The starting design is an 81-residue helical minibinder that sits against a largely basic face of the ribonuclease P protein component from Candidatus Kinetoplastibacterium.

Target sequence: MRVENKRAKFPTEARLHSHSEFQAVLNGKILSRGIFFSVKAADPVCAIKKSQSNSRLGLVFSKKFAHKAVVRNLIKRIIRESFRKNRHIMPINDYVVRLHSKITITSLIEIKKIAAIEINNHFYKISRCKTY

Starting binder: MSIFDRLYDAFEEYDDIDLDVFKEVLRRAGVDASDEEAERIFEKAQKILKGGDYEDYEKTVYASLAAEYYREQKRREEANQ

This is the structural model for those sequences.
């Protein structure tokens, strides 16, 4: 069975492209932290970057927190889809979502539900932070 | 399509990236590297990752370092005429 990504490989302009781009975000501040995920951004969230036309996303998932590939792929898909839907209302920035806690839930249906709720809340909360 | 995008897309097909997978991805993406150079790039990536296994981040590290090598090789080829 082929695992289909509805957008074959999440658009290239929506992802980080280098170690240095990841490091710039990882050196930034945590914007939102929940049970499983935290979100960081490269620049202060209430600042708009002129040189960048699109927000970009990177994922930092230690495999020790989600050992099974099917779980990691499910979570990756959920986060990328949520970001795609919400990126237009978020400040233009580079973002990293980090998985920071072990996923002990074994039901893929439950994992999908809980992950989607948490990440949507993170992105919504971030969208409400703007510089005037 | 940039060399980074070719490399990243190829790495996305694998869950675990060992040296053999790394070499195969370089070959598929058109990065011409000897076994010794591929191993050197792979080891540099492993030092950056510090033994961590990271979804997405590790693929970006591997792809960006291999792309950097590719660009350096193209620059040397231009200099050699």
């Amino acid at each position: 069975m082929r695992v289909e990504n509805k957008r074959a490989k999440f658009p290239t302009e929506a992802r980080l492209h280098s170690h240095s781009e990841f490091q710039a975000v990882l050196n930034g501040k945590i914007l939102s932290r929940g049970i499983f995920f935290s979100v960081k951004a490269a620049d202060p969230v209430c600042a708009i970057k002129k040189s960048q036309s699109n927000s970009r996303l990177g994922l930092v998932f230690s495999k020790k927190f989600a050992h099974k590939a099917v779980v990691r792929n499910l979570i990756k898909r959920i986060i990328r889809e949520s970001f795609r839907k919400n990126r237009h209302i978020m400040p233009i920035n580079d973002y990293v979502v980090r998985l920071h806690s072990k996923i002990t839930i074994t039901s893929l249906i439950e994992i999908k539900k809980i992950a989607a709720i948490e990440i949507n809340n993170h992105f919504y909360k971030i969208s409400r932070c703007k510089t005037y | 399509m940039s060399i980074f995008d070719r490399l990243y897309d190829a790495f996305e097909e694998y869950d675990d990236i060992d040296l053999d997978v790394f070499k195969e991805v370089l070959r598929r993406a058109g990065v011409d590297a000897s076994d010794e150079e591929a191993e050197r790039i792979f080891e540099k990536a492993q030092k950056i990752l510090k033994g961590g296994d990271y979804e997405d981040y590790e693929k970006t590290v591997y792809a960006s370092l291999a792309a950097e090598y590719y660009r350096e090789q193209k620059r040397r080829e231009e200099a050699n005429q």

The binder's first helix and the following loop present acidic side chains to target R15, K63, R72, K76 and R80. The stretch leading into helix 4 pairs with the backbone of target L59, F61 and K63, while helix 4 itself covers target H17, S18, H19 and F22. All structures and outcomes here are in silico predictions, not measurements. Each variant edits the best binder so far, called the template.

The first variant combines Y8A and E55K. Y8 rests on target R15 and hydrogen-bonds to R80, while E55 forms salt bridges with target R72 and K76. Predicted binding is reduced, and no reliable pose emerges. Lysine probably repels the basic patch, although losing the tyrosine may also matter.

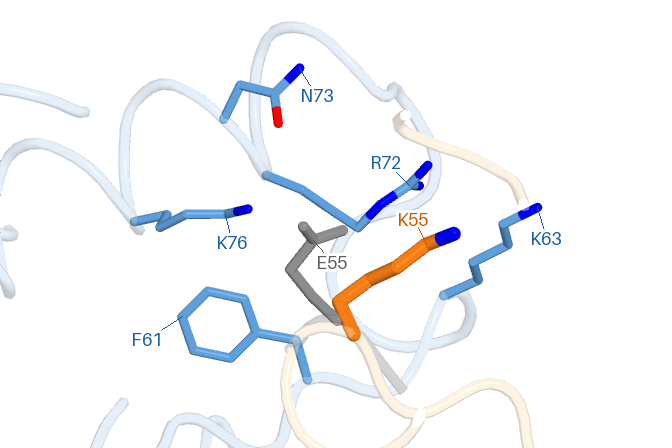
E55K near target R72 and K76, with the old side chain gray, the new one orange and target residues blue. In every panel, a dashed line is a polar contact in that particular model; the discussion ignores those that don't recur across predictions.

D56H replaces a helix 4 aspartate that pairs with target R80 and hydrogen-bonds to the backbone of target L59. The predicted loss is large. The binder finds no convincing placement, plausibly because histidine is bulkier and lacks the negative charge.

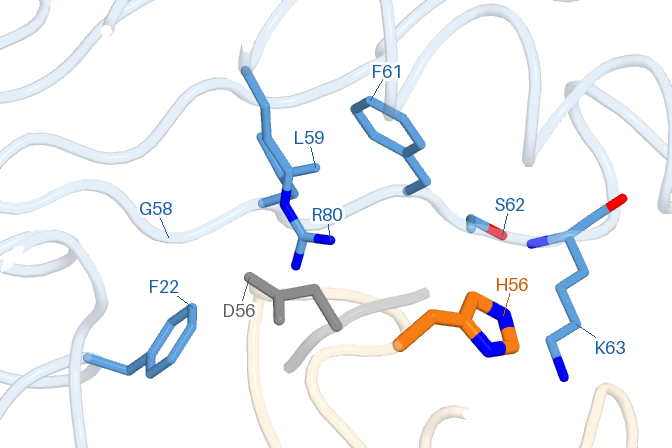
D56H laid onto the earlier pose, near target L59 and R80.

E55D and E58D shorten two acids, the first paired with target R72 and K76, the second with target K63. Predicted binding is improved, and both edits enter the template. D55 keeps its salt bridges and now lies against target K63 and R72, while D58 has no lasting partner. A shorter acid may fit the basic patch more snugly, but the two contributions cannot be separated.

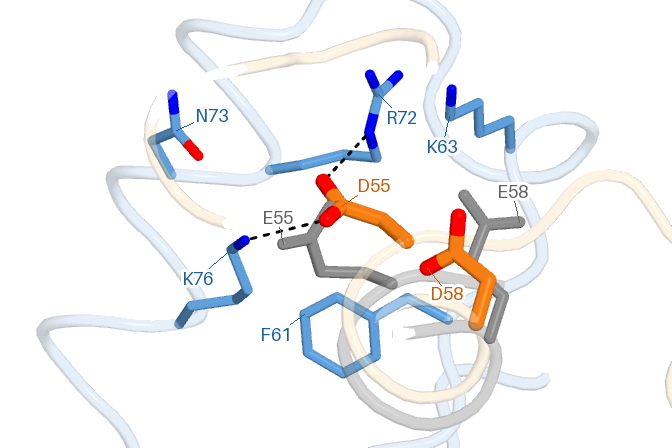
E55D and E58D with target K63, R72 and K76.

Y57P replaces a helix 4 tyrosine that hydrogen-bonds to target H19 and touches F22 and V60. The calculation strongly disfavors it, giving no dependable pose. Proline has neither the aromatic ring nor a backbone NH, so both packing and hydrogen bonding probably suffer.

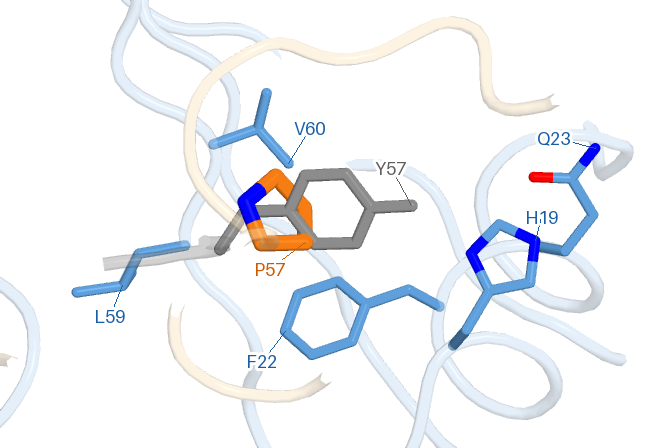
Y57P beside target H19, F22 and V60.

In helix 3, I48L alters a side chain resting on target H19. The predicted effect is positive, and the edit is kept. Leucine still touches H19, binder V61 now does so too, and binder Y57 gains a hydrogen bond to target Q23. Moving the branch point may let these neighbors settle better around the histidine.

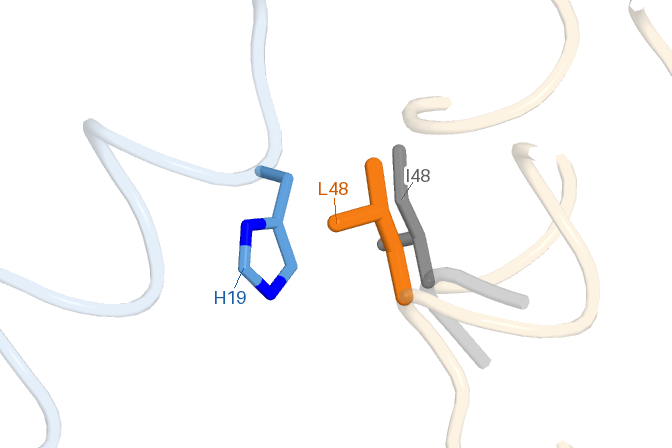
I48L beside target H19.

T60W enlarges a helix 4 residue lodged against target H17, S18 and F22. Predicted binding is greatly reduced. Tryptophan reaches target L16 and H19, but binder Y57 loses its hydrogen bond to H19 and binder V61 its packing there. The indole seems to make its contacts at its neighbors' expense.

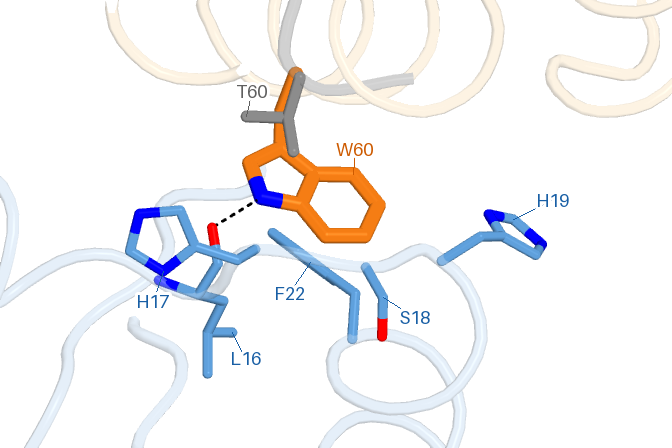
T60W among target L16, H17, S18, H19 and F22.

D56L puts a hydrocarbon of similar shape where aspartate touches target L59 and pairs with R80. It is expected to hurt badly, and the model cannot place the binder with confidence. Together with the histidine result, this suggests that the site depends on the carboxylate.

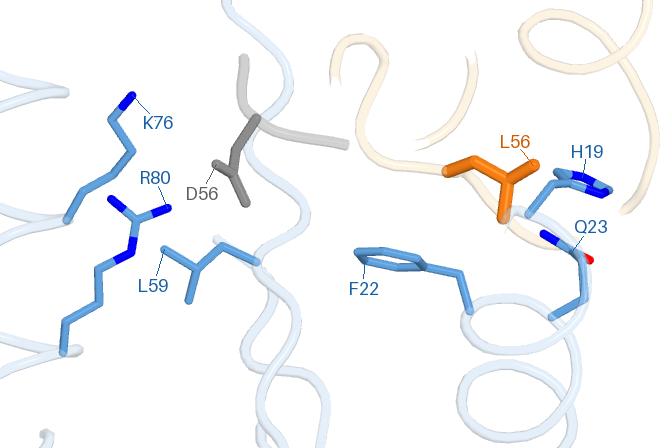
D56L laid onto the earlier pose, near target L59, K76 and R80.

D55T removes the loop charge that pairs with target R72 and K76. The result is a predicted loss. Threonine retains the backbone hydrogen bond to target F61 and still touches R72, so the missing salt bridges are the likely cost.

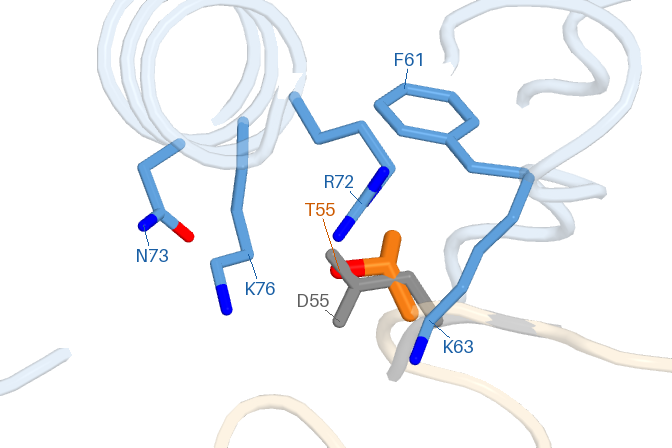
D55T with target F61, R72 and K76.

F4S and Y8D take two rings off helix 1, one lying on target H17, the other engaging target R15 and R80. The predicted effect is strongly negative. Neither new residue holds a stable contact, and binder D5 loses its hydrogen bond to target T12. The helix probably loosens, though neither edit can be singled out.

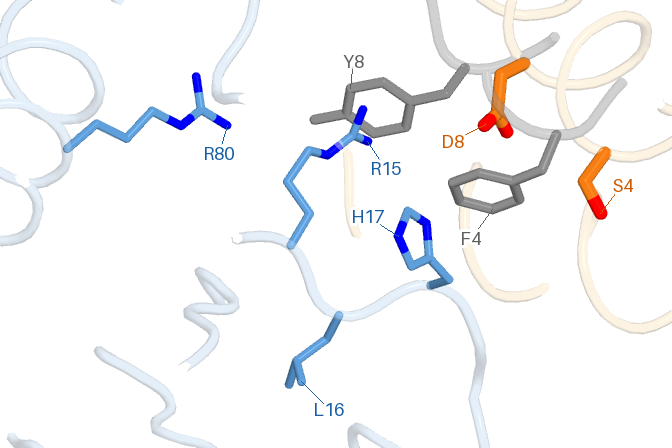
F4S and Y8D facing target R15, H17 and R80.

D5Q and D16W neutralize an acid hydrogen-bonded to target T12 and a loop acid paired with target K63. Predicted binding is sharply reduced. Glutamine preserves the T12 contacts, whereas tryptophan only grazes K63. The lost salt bridge is a plausible cause, as is the overall drop in negative charge.

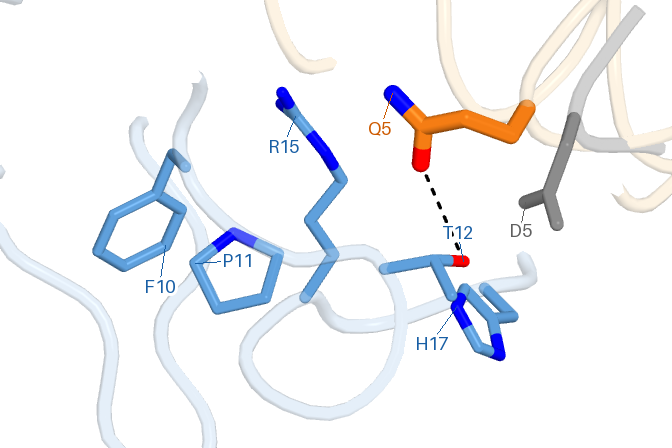
D5Q near target T12, R15 and H17.

D15W changes a loop aspartate that touches target A69 and pairs with R72. The calculation disfavors it. Tryptophan keeps the A69 contact and adds target M1 and V3, but gives up the salt bridge. Contacts with a presumably mobile chain end may be poor compensation.

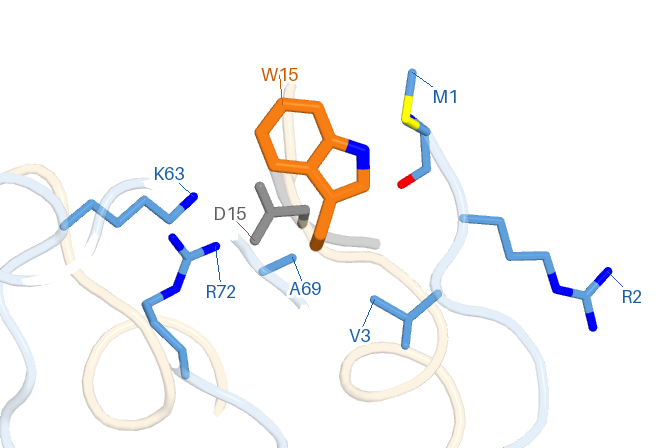
D15W with target M1, V3, A69 and R72.

Y54L swaps a loop tyrosine lying across target V60 and S62 for an aliphatic residue. The edit is expected to hurt. Leucine touches the same residues, while binder D55 stops packing against target K76. The broad ring may support the loop better, although the contacts offer little explanation.

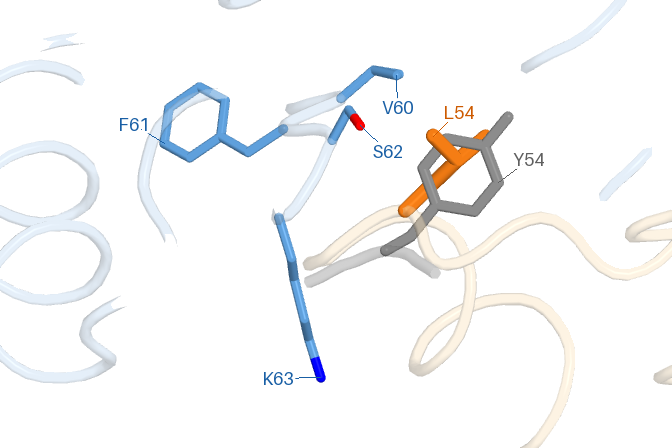
Y54L beside target V60 and S62.

D55N and D56L together neutralize the acids that engage target R72, K76 and R80. A large predicted loss follows, with no trustworthy pose. D56L behaves this way alone, so the variant says little about asparagine.

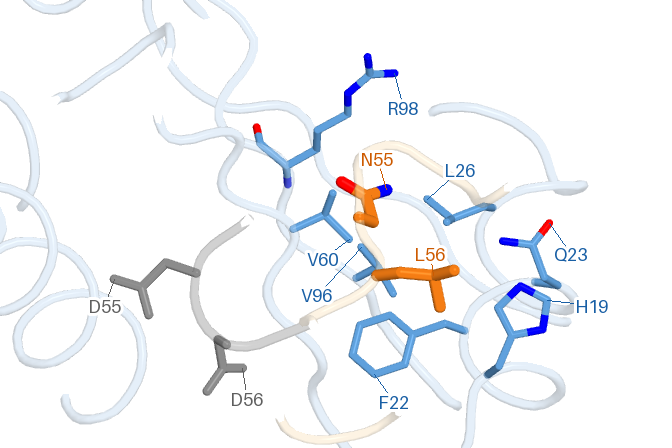
D55N and D56L laid onto the earlier pose, with target H19, F22, Q23 and V60.

K59E reverses a positive charge in helix 4 that lies close to target K76. The calculation strongly disfavors the change. Glutamate does form a salt bridge with K76, but the pose shifts: binder Y8 lets go of target R15 and R80, and binder D5 loses its bond to target T12. The new pair apparently cannot repay the disturbance to helix 1.

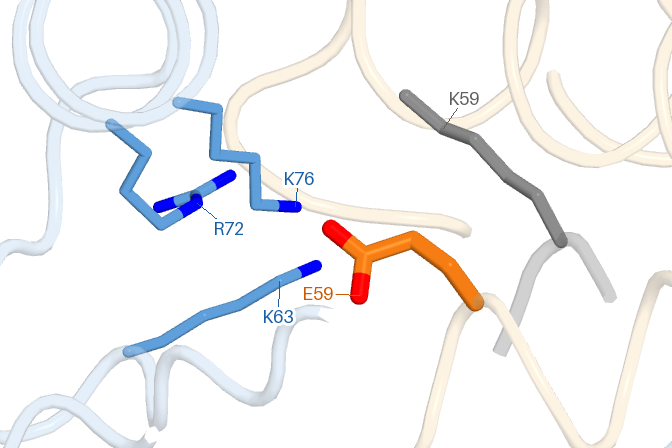
K59E near target K63, R72 and K76.

L48V and Y57F trim two residues touching target H19, removing the hydroxyl of a tyrosine that hydrogen-bonds to target H19 and Q23. Predicted binding is much reduced. Valine still meets H19, but phenylalanine keeps only target F22 and V60, and binder V61 leaves H19. The hydroxyl is probably important, though the shorter valine may share responsibility.

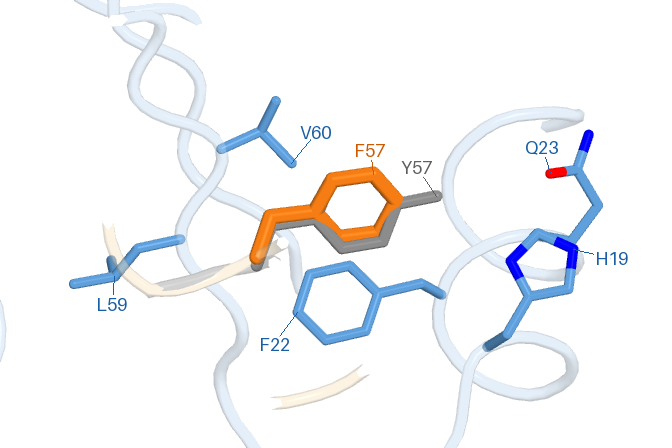
Y57F with target H19, F22, Q23 and V60.

F4L and L48S alter the residues resting on target H17 and H19, respectively. The pair is expected to hurt considerably. L4 touches target H17 and S18, and S48 hydrogen-bonds to H19, but helix 1 loses hydrogen bonds to target T12 and R80. Less nonpolar cover for H19, a disturbed helix 1, or both could account for this.

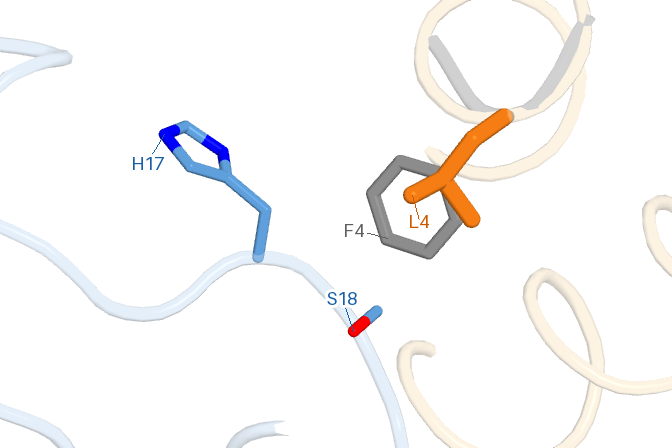
F4L near target H17 and S18, with the old binder laid onto the new pose.

F4N puts a small amide in place of the ring on target H17. The result is a predicted gain, and this variant becomes the template. Asparagine hydrogen-bonds to target R15 and the H17 backbone, while the backbone bond to target F61 passes from binder D55 to Y54. The amide's bonds probably explain the gain, and neither serine nor leucine makes them in the paired edits.

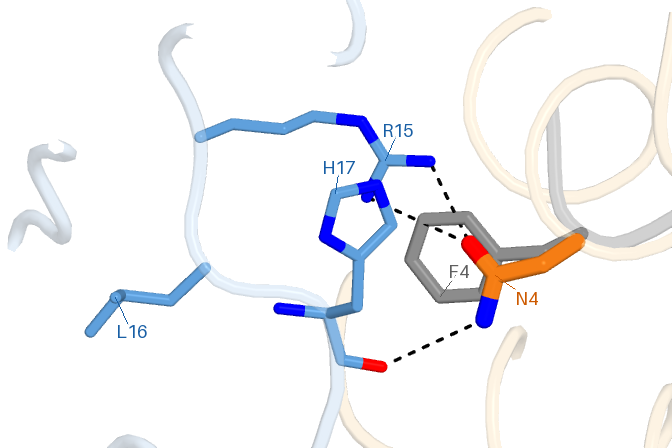
F4N with target R15, L16 and H17.

Y8T shortens the tyrosine that lies on target R15 and hydrogen-bonds to R80. The predicted loss is large. Threonine scarcely reaches R15, binder N4 loses its hydrogen bonds, and binder E12 no longer pairs with target K76. The tyrosine therefore seems to position helix 1 as well as making contacts of its own.

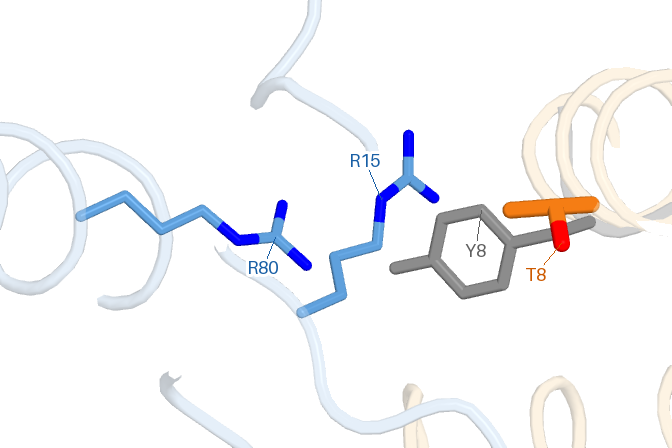
Y8T near target R15 and R80.

The best design carries F4N, I48L, E55D and E58D, and its predicted binding is greatly improved over the start.

Final binder: MSINDRLYDAFEEYDDIDLDVFKEVLRRAGVDASDEEAERIFEKAQKLLKGGDYDDYDKTVYASLAAEYYREQKRREEANQ

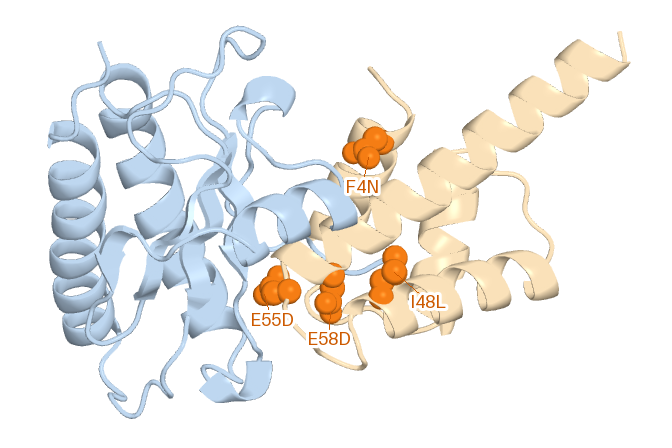
The final complex, with the target pale blue, the binder pale orange and side chains that differ from the start as orange spheres.

Against the target's R72, K76 and R80, the predictions favor short acids at binder positions 55 and 56, in a stretch whose backbone pairs with the target strand. They also favor keeping binder D15 and, on less direct evidence, D16. Tyrosine is preferred at 8, spanning target R15 and R80, at 54, over target V60 and S62, and at 57, where it combines packing with hydrogen bonds to target H19 and Q23. Around the target's histidines, the favored side chains are asparagine at 4, leucine at 48 and a compact threonine at 60.

The predictions argue against neutralizing the central acids, shrinking the tyrosines, placing proline at 57 or adding bulk at 60. They also prefer lysine to glutamate at 59, despite the nearby positive charge. In these models, a new contact tends to be disfavored when it displaces established ones.